Target, a HEAT repeat domain-containing protein from Rosistilla: MPELEEVIDQLWLHNTFAEDPWTVDRAFAAIRDDGEIAIDGLIWALGHKDVGLKLLALRLLREFGEEAKRALQAVEKCLLDGNRLVRIAAGETVRLMQKFADQV
Starting antibody, heavy and light variable domains: VH: EVQLQQSGPGLVKPSQTLSLTCAISGDSISRSIASWNWIRQSPSRGLEWLGRTYYASKWENDYAVSVKSRITINPDTSKNQFSLQLNSVTPEDTAVYYCARLTVILGSSGENVIMDVWGQGTMVTVSS VL: QAVVTQPASVSGSPGQSITISCTGTSSDNEYSDPDSWYQQHPGKAPKLIIYEASSRPSGISYRFSGSKSGNTASLTISGLQAEDEANYYCSSDPVMPSFGGGTKVTVL

The predicted pose of the binder on its target:
């Protein structure tokens, strides 16, 4: 069974400032089956100071789609991040999550 | 419409604490896509951002390096207000102090971050 | 720490166009680039007139326009009017902004 530490280790392993599609695909494949533990790890990453880790987490939350909607509050914090790239990625993620909420 | 109303004493003695309050009407201090800022303006330093508070699952603060050791910004959710405390003031802290709201406006292709609403300003003189 | 630099003064006659420049001095990241413009009349708070280099908030006259090239932003006031006489400030990214020294616009 995956543990939160294993998810965190995968996030650090794939940490990159650039949102390279190959890296995103590998990171997502590493955690996609971990369910709620994956989402917990991504929320943890959004609270971290590392810009690359936050960018990766926001990108992976978009890959999880509807499963990640409980992360909305943590993503909204990133809309006020001091780093502009994080704010942009957060906006893209919020817009996706709001689309899923509206479809209920 | 959103309005910011400032209050606090305009005269403070050197080495004392400057304290100001900004009351918010037409918005909530706890709104997740806004931050609540203090800025000051003096002839010697011009406009100078001092710090912010904002709510994102918990209260967060950021302070300008120049004042970080002396500043505290506190939200008061029950009064829908936020405060500025600046310790150990000197005559160089004499300025007009403003509170201001920063907001995020989500668009179809991006988000706009704007400091769109400002309080009226409070002249604070630090003098013996 | 970001610094944005603007001229101390600009003047023009009624009906003319004037332009104020603002240049970022530390270009290591986009946070130091000029982003916003504020108008301030004496005794009043600053008022946002341009954000994201070229966008106007609701209620701001089309006579105000902004542009950016590299790390230099420009504010243009067309059809200059007496009420445009004020100080104008540029700033970096507004999340934790640095402000320019201000430009006094005089209408002759």
């Amino acid at each position: 069974m995956p543990e939160l530490e294993e998810v965190i280790d995968q996030l650090w392993l794939h940490n990159t400032f650039a949102e390279d599609p190959w890296t995103v695909d590998r990171a997502f494949a590493a955690i996609r089956d971990d369910g709620e533990i994956a989402i917990d790890g991504l929320i943890w990453a959004l609270g971290h100071k590392d810009v690359g880790l936050k960018l990766l987490a926001l990108r992976l939350l978009r890959e999880f789609g509807e499963e990640a909607k409980r992360a909305l509050q943590a993503v909204e914090k990133c809309l006020l991040d001091g780093n502009r790239l994080v704010r942009i990625a957060a906006g893209e993620t919020v817009r996706l999550m709001q689309k899923f909420a509206d479809q209920v | 419409e959103v309005q910011l109303q400032q209050s606090g004493p305009g005269l403070v003695k050197p080495s004392q604490t400057l304290s100001l309050t900004c009351a918010i009407s037409g918005d909530s201090i706890s709104r997740s896509i806004a931050s609540w800022n203090w800025i000051r303006q003096s002839p010697s330093r011009g406009l100078e951002w001092l710090g912010r508070t904002y709510y994102a699952s918990k209260w967060e603060n950021d302070y300008a390096v120049s004042v970080k050791s002396r500043i505290t910004i506190n939200p008061d959710t029950s009064k829908n207000q936020f405060s500025l405390q600046l310790n150990s003031v000197t005559p160089e802290d004499t300025a007009v102090y403003y509170c201001a709201r920063l907001t995020v406006i989500l668009g179809s292709s991006g988000e706009n971050v704007i400091m769109d609403v400002w309080g009226q300003g409070t002249m604070v003189t630090v003098s013996s | 720490q970001a610094v944005v630099t603007q001229p101390a003064s600009v003047s023009g006659s009624p009906g003319q166009s004037i332009t104020i420049s603002c240049t970022g001095t530390s270009s290591d990241n986009e946070y130091s680039d000029p982003d916003s413009w504020y108008q301030q009349h004496p005794g009043k708070a600053p008022k946002l007139i341009i954000y994201e280099a070229s966008s106007r908030p609701s209620g701001i006259s089309y006579r105000f326009s902004g542009s950016k090239s590299g790390n230099t932003a420009s504010l243009t006031i067309s059809g200059l009017q007496a009420e445009d006489e004020a100080n104008y400030y540029c700033s970096s990214d507004p999340v934790m902004p640095s402000f320019g020294g201000g430009t006094k616009v005089t209408v002759l």

The antibody was modelled on a helical stretch of the target from Leu72 to Gln98, including the Asp81-Gly82-Asn83 loop. Leucines 79 and 80 give this surface a greasy center; Glu76 and Lys77 lie to one side, and Arg84, Arg87 and Arg95 make much of the rest basic. Binder residues are numbered sequentially along each chain. Every structure and every verdict here was computed, not measured at the bench.

In the starting model, the heavy chain supplied most contacts. In CDR-H2, the Arg52 side chain hydrogen-bonded to the backbone of Leu80, Tyr54 packed on Leu80, and Glu60 paired with Lys77. In CDR-H3, Glu111 formed a salt bridge with Arg95. The light chain added Tyr31 on Arg84, and Asp93 and Val95 on Arg87.

The first candidate, heavy Leu106Val + light Asp93Ser, was predicted to be deleterious, so the start remained the running best. In CDR-H3, Leu106 had made only slight contacts, and Val106 made no steady one. In CDR-L3, Asp93 had a salt bridge with the target's Arg87; Ser93 only brushed it. Losing that charge pair may have contributed, but the two changes were not separated.

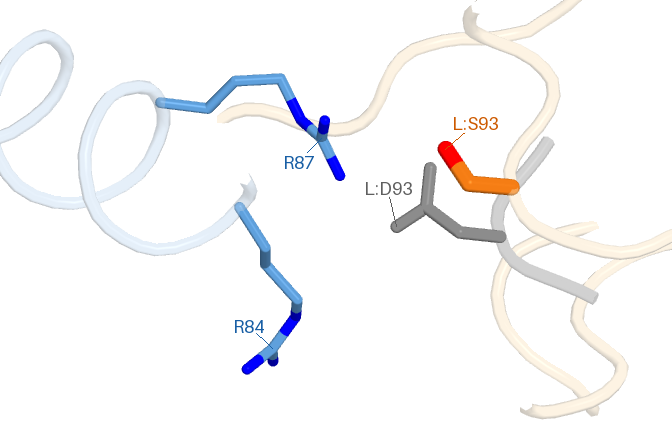
Light Asp93Ser beside the target's Arg84 and Arg87, with the old side chain in gray, the new one in orange and target residues in blue. Dashes in these pictures mark polar contacts in a single prediction; the description keeps to bonds found in a majority of the models.

Next came heavy Ser57Glu + light Tyr31Phe, which was predicted to be neutral and was not carried forward. In CDR-H2, Glu57 packed on the target's Gln73, where Ser57 had made slight contact. In CDR-L1, Phe31 lost Tyr31's packing on Arg84. Heavy Glu111 exchanged its Arg95 salt bridge for packing on Arg87, while light Glu52 paired with Arg84. These gains and losses may have offset each other.

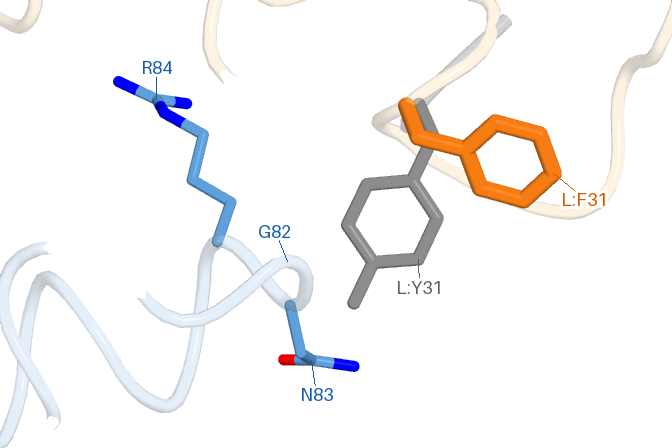
Light Tyr31Phe near the target's Gly82, Asn83 and Arg84.

Light Tyr31Asp, tried alone, was also predicted to be neutral, leaving the running best in place. The tyrosine's packing on Arg84 gave way to light contact with the target's Gly82, Asn83 and Arg84. A negative charge near an arginine may have made up for the lost aromatic surface.

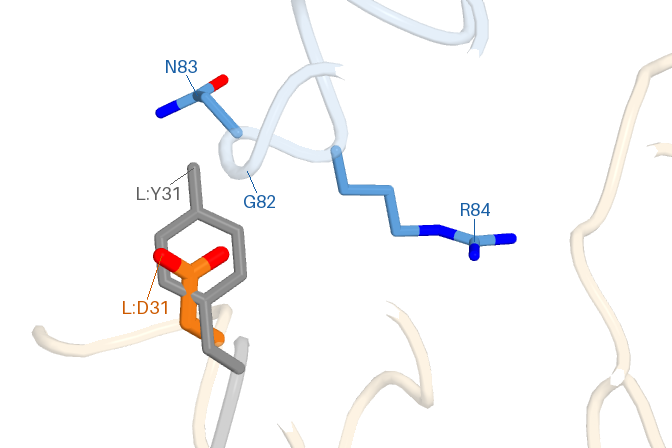
Light Tyr31Asp near the target's Gly82, Asn83 and Arg84.

Heavy Ser35Phe was predicted to be strongly deleterious and was dropped. Ser35, in CDR-H1, had lightly touched the target's Leu80. The model could not place the phenylalanine variant reliably, so its contacts cannot be compared. The likeliest reason is size: an aromatic ring is far bulkier than serine's side chain.

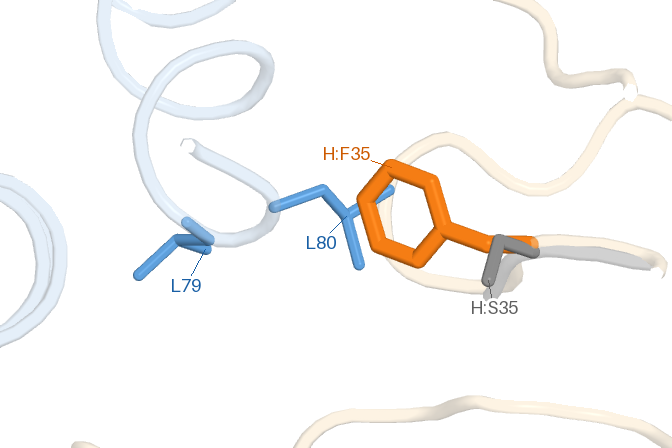
Heavy Ser35Phe laid onto the earlier design's pose, near the target's Leu79 and Leu80.

The candidate heavy Gly110Asp + light Val95Thr was predicted to be deleterious, and the start still stood. Yet its contacts looked richer. In CDR-H3, Asp110 formed a salt bridge with the target's Arg84 where Gly110 had lightly touched Arg95. In CDR-L3, Thr95 packed on Gly82 and hydrogen-bonded to Arg87, on which Val95 had packed. Heavy Glu111 also packed on Arg87, and light Glu52 paired with Arg84. The contacts do not explain the decline.

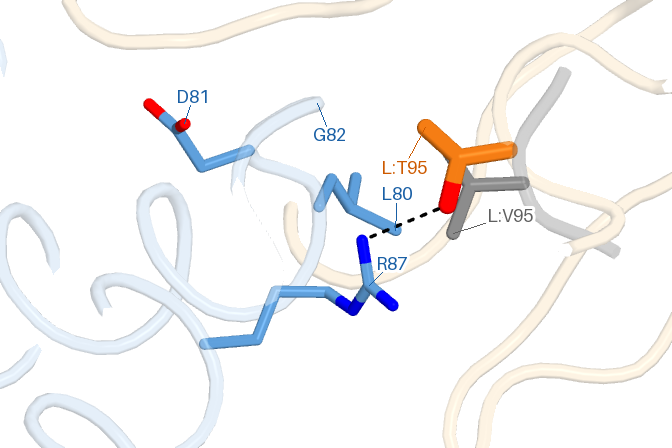
Light Val95Thr near the target's Leu80, Asp81, Gly82 and Arg87.

Heavy Ser32Arg + heavy Ser108Glu was predicted to be beneficial and became the running best. Ser32, in CDR-H1, had only grazed Glu76 and Leu80; Arg32 formed a salt bridge with Glu76 and packed on Gln73. In CDR-H3, residue 108 went from light contact with Arg95 to a hydrogen bond made by its backbone. Neighboring Ile33 now packed on Glu76 and Leu79. Arginine's positive charge suits Glu76, though the two changes share the credit.

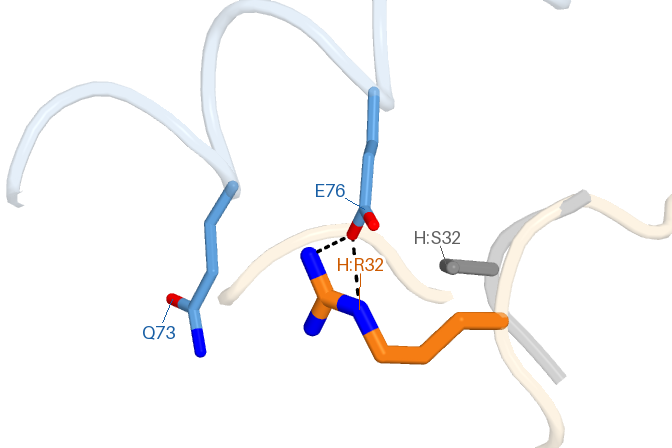
Heavy Ser32Arg near the target's Gln73 and Glu76.

On that background, heavy Gly110Ser was by itself predicted to be beneficial, and it was kept. The gain did not show at the changed position, where a backbone hydrogen bond to the target's Arg95 weakened to light contact. Instead, Glu111 packed on Gly91 and Val113 on Arg87. That added packing nearby may account for the improvement.

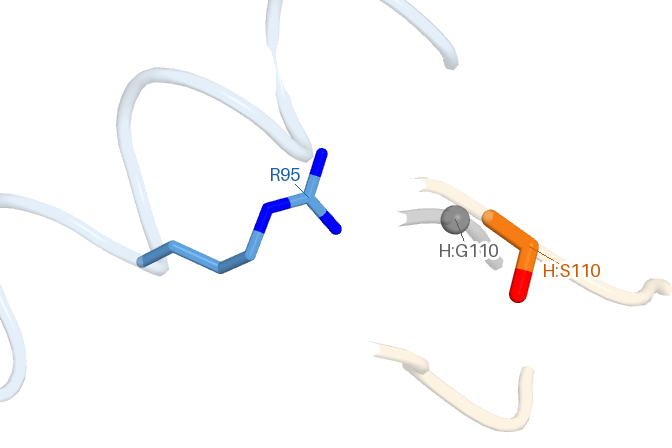
Heavy Gly110Ser beside the target's Arg95.

Heavy Ala56Trp + heavy Val104Lys was predicted to be strongly deleterious, so the running best stayed. Trp56 still packed on the target's Lys77, as Ala56 had, and Lys104 gained a salt bridge with Glu76 in place of light contact with Leu79 and Leu80. But the pose shifted, costing Tyr54's packing on Leu80, Glu60's on Lys77 and Leu106's on Leu79. The much larger side chains may have disturbed the fit; which mattered more is unknown.

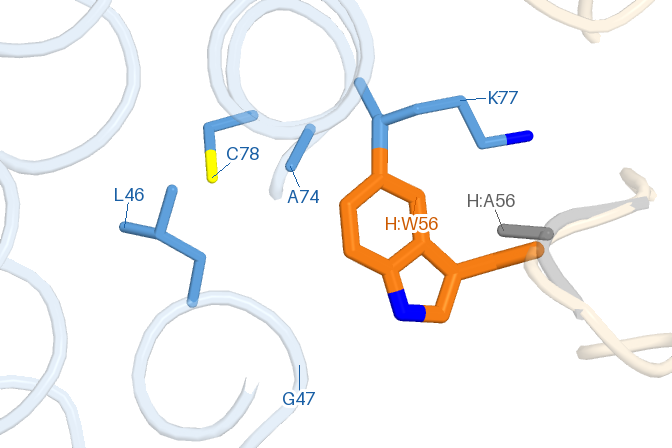
Heavy Ala56Trp, with the old binder laid onto the new pose, near the target's Leu46, Gly47, Ala74, Lys77 and Cys78.

Heavy Arg32Asn + heavy Leu102Gly + heavy Gly107Pro was likewise predicted to be strongly deleterious and was set aside. Asn32 packed on the target's Lys77 but lost the Glu76 salt bridge. Gly102 kept no steady contact, and Pro107 lost Gly107's backbone hydrogen bond to Arg95. In the shifted pose, Glu111 paired with Arg84 and Val113 packed on Leu80, while Ile33 lost Leu79 and Glu60 lost Lys77. Removing the positive charge opposite Glu76 is one plausible cost among three changes.

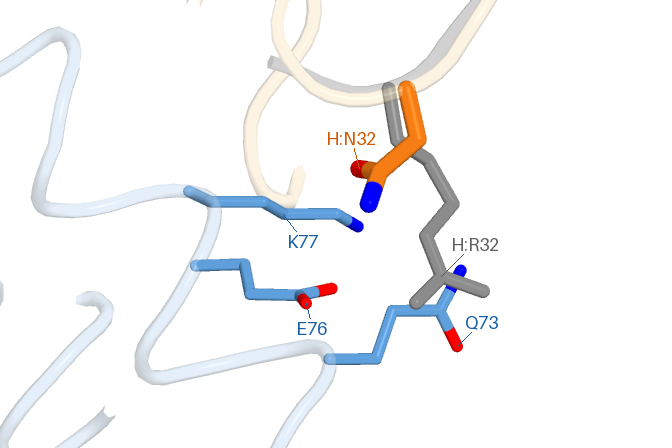
Heavy Arg32Asn, with the old binder laid onto the new pose, near the target's Gln73, Glu76 and Lys77.

Heavy Leu106Val + light Asp93Asn was predicted to be beneficial and became the running best. Leu106 had packed on the target's Leu79; Val106 packed on Leu79, Val94 and Arg95. Asn93 gave up Asp93's salt bridge with Arg87 for light contact with Gly82 and Arg87. Light Pro94 gained packing on Arg87 as heavy Val113 lost it. Valine's wider nonpolar contact may have outweighed the missing charge pair, although the same valine had appeared in the unsuccessful pairing with Ser93, on the starting background.

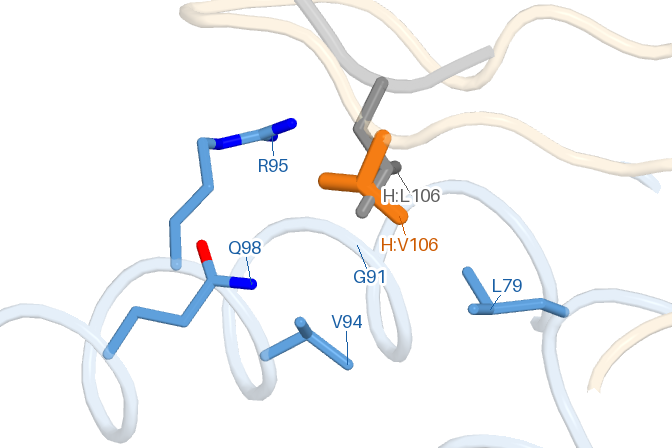
Heavy Leu106Val near the target's Leu79, Gly91, Val94, Arg95 and Gln98.

Heavy Ser57Asp, on its own, was predicted to be neutral and was not adopted. Both side chains made only slight contact with the target's Gln73. With so little changed at the interface, a flat result is unsurprising.

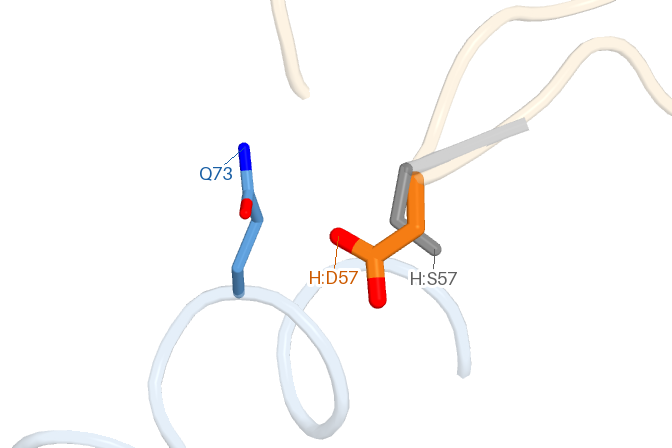
Heavy Ser57Asp beside the target's Gln73.

Heavy Ile33Arg + light Asp33Glu + light Val95Thr was predicted to be beneficial, and all three changes were carried forward. Arg33 kept Ile33's packing on the target's Glu76 and Leu79 and added a salt bridge with Glu76. Light residue 33 had no steady contact before or after. Thr95 still packed on Leu80 and Arg87, and its side chain gained a hydrogen bond to the backbone of Asp81. Elsewhere, Tyr54 packed on Lys77, Ser57 gained a backbone hydrogen bond to Gln73, and Val104 packed on Leu80; Glu60's salt bridge with Lys77 and light Pro94's packing on Arg87 were lost. The new charge pair with Glu76 is a plausible contributor, not an isolated cause.

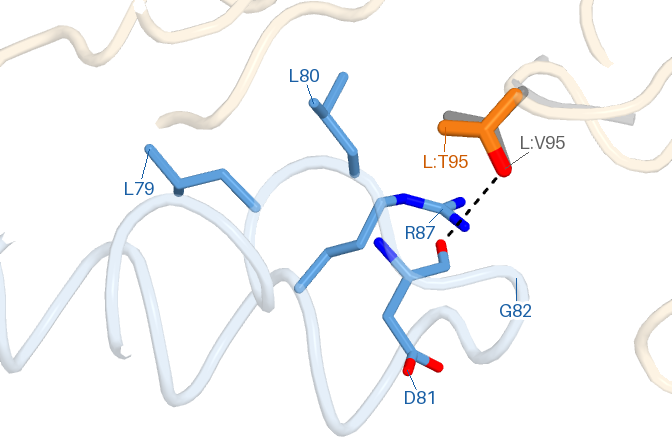
Light Val95Thr near the target's Leu79, Leu80, Asp81, Gly82 and Arg87.

Heavy Val104Leu, a single change, was predicted to be strongly deleterious and was rejected. Val104 had packed on the target's Leu79 and Leu80; Leu104 only skimmed Leu79 and Arg87. The pose moved, and Arg33 lost its packing and salt bridge with Glu76. Ala56 moved from Lys77 to Glu76, while new hydrogen bonds from Ser57 to Glu76 and Glu60 to Gln73 did not compensate. Leucine's extra bulk probably fitted poorly here.

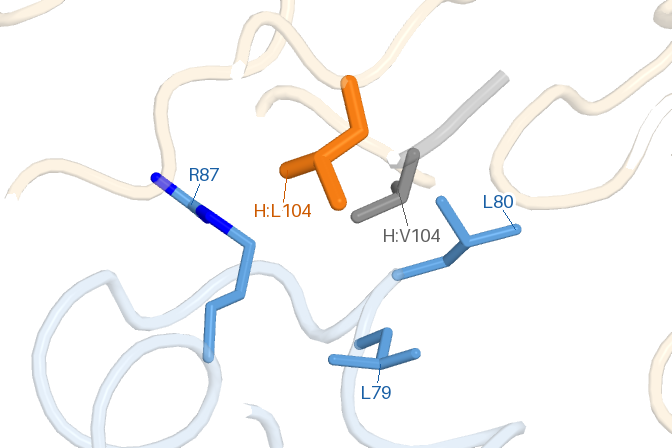
Heavy Val104Leu near the target's Leu79, Leu80 and Arg87.

Heavy Ser35Ile + heavy Ser57Asp was predicted to be strongly deleterious, leaving the running best unchanged. Ile35 packed on the target's Leu80, which Ser35 had only touched. Asp57 still packed on Gln73 but lost the backbone hydrogen bond. Glu60 paired with Lys77, and light Glu30 and Tyr31 reached the target's Val51 and Lys54, but Arg33 lost its packing on Glu76 and Leu79, and Arg52 its hydrogen bond to Leu80. Since Ser57Asp alone had been neutral on an earlier background, bulk at position 35 is the likelier problem.

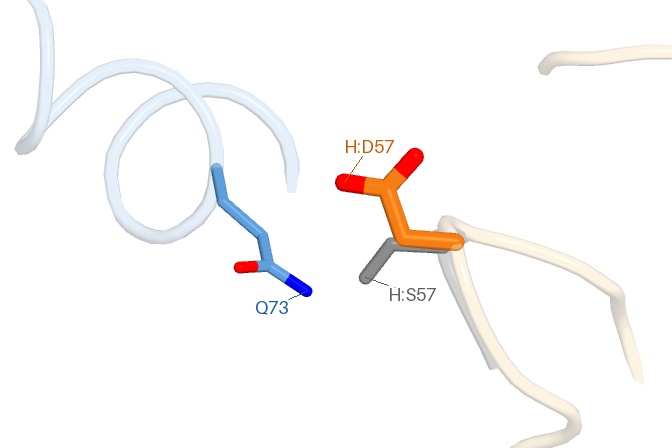
Heavy Ser57Asp, with the old binder laid onto the new pose, beside the target's Gln73.

Heavy Arg52Lys + heavy Tyr54Arg + light Pro94Gly was predicted to be strongly deleterious and went no further. No reliable pose emerged, so only the old contacts can be described: Arg52's side chain hydrogen-bonded to the backbone of the target's Leu80, Tyr54 packed on Lys77 and Leu80, and light Pro94 lightly touched Arg87. Placing Arg54 near Lys77 swaps an aromatic ring for a like charge, a possible cause that this trio cannot confirm.

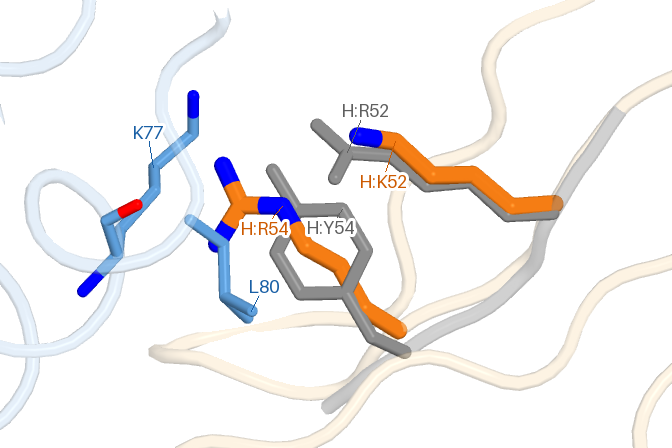
Heavy Tyr54Arg and heavy Arg52Lys laid onto the earlier design's pose, near the target's Lys77 and Leu80.

Heavy Ser57Lys + heavy Gly107Glu + light Tyr31Phe was predicted to be neutral, and the running best was retained. Lys57 kept the backbone hydrogen bond and packing on the target's Gln73, and Glu107 kept the backbone hydrogen bond to Arg95. Phe31 merely touched Gly82, where Tyr31 had packed on Gly82 and Asn83. The preserved backbone contacts may explain why these side chains could vary.

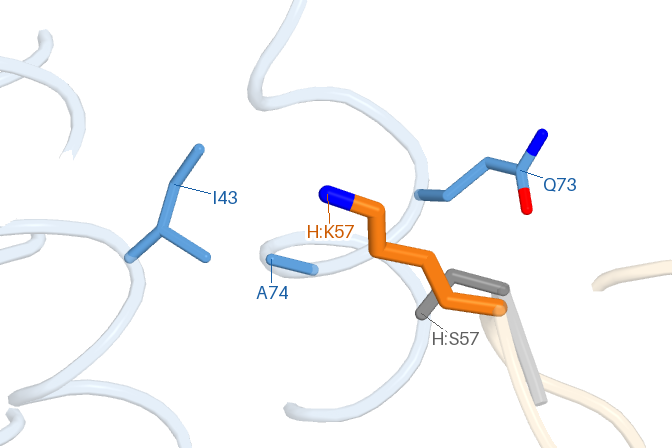
Heavy Ser57Lys near the target's Ile43, Gln73 and Ala74.

Heavy Glu108Leu + light Thr95Tyr was predicted to be strongly deleterious and was not carried forward. Leu108 lost the backbone hydrogen bond to the target's Arg95, keeping light contact. Tyr95 still packed on Leu80 and Arg87 but lost the hydrogen bond to Asp81's backbone. Arg33 gained a hydrogen bond to Gln98, and light Glu30 engaged Arg84 and Arg87, while Tyr54 lost Lys77, Ser57 its Gln73 hydrogen bond and Val104 its packing on Leu80. Tyrosine's greater bulk may have upset the fit, but Leu108 could equally be responsible.

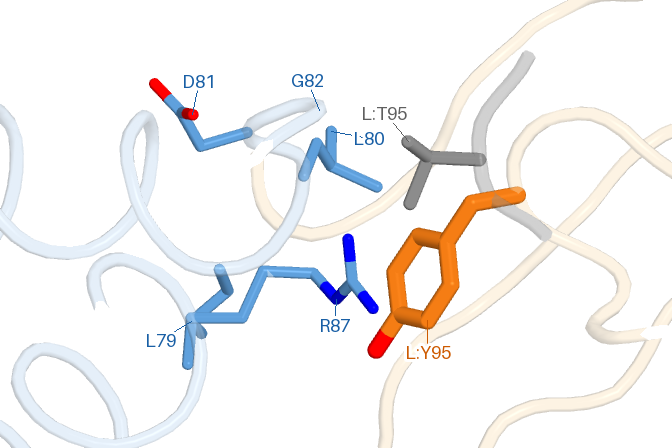
Light Thr95Tyr near the target's Leu79, Leu80, Asp81, Gly82 and Arg87.

The overall best was therefore the candidate that introduced heavy Ile33Arg, light Asp33Glu and light Val95Thr, on top of heavy Ser32Arg, Leu106Val, Ser108Glu and Gly110Ser and light Asp93Asn. It was predicted to be far better than the start.

Final antibody, heavy and light variable domains: VH: EVQLQQSGPGLVKPSQTLSLTCAISGDSISRRRASWNWIRQSPSRGLEWLGRTYYASKWENDYAVSVKSRITINPDTSKNQFSLQLNSVTPEDTAVYYCARLTVIVGESSENVIMDVWGQGTMVTVSS VL: QAVVTQPASVSGSPGQSITISCTGTSSDNEYSEPDSWYQQHPGKAPKLIIYEASSRPSGISYRFSGSKSGNTASLTISGLQAEDEANYYCSSNPTMPSFGGGTKVTVL

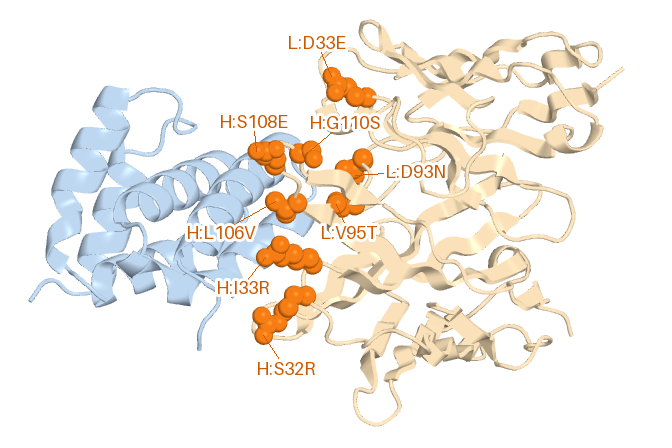
The whole final complex, with the target in pale blue, the binder in pale orange and the side chains that differ from the start as orange spheres.

For this target, the predictions favored a heavy chain that met Glu76 with positive charge and the Leu79-Leu80 patch with well-fitted nonpolar surface. Arginines at heavy 32 and 33 filled the first role, though each arrived with other changes. Valine at heavy 104 filled the second: leucine alone was strongly deleterious there, and lysine failed alongside Trp56. Val106 was favored in the later background, but not in its first pairing. Heavy 35 called for a small residue; phenylalanine failed alone and isoleucine failed in company. Keeping Arg52 and Tyr54 was the safer choice, since their joint replacement failed, as was keeping a small residue at 56.

Around Arg95, the models favored a CDR-H3 that offered backbone hydrogen bonds from 107, 108 and 110, plus the acidic side chain of Glu111, which was never varied. Serine at 110 was the one clearly isolated gain. Proline at 107 and leucine at 108 are best avoided provisionally, as both were tested only in combinations.

Light 95 seemed to suit threonine, small and able to hydrogen-bond near Asp81, but the evidence was mixed: it also appeared in a deleterious pairing with Asp110. Tyrosine there looked risky. The acid at light 93 was dispensable, as asparagine was accepted in a beneficial pair. Heavy 57 and light 31 were the most forgiving positions, and so offer room for variation but little expected gain.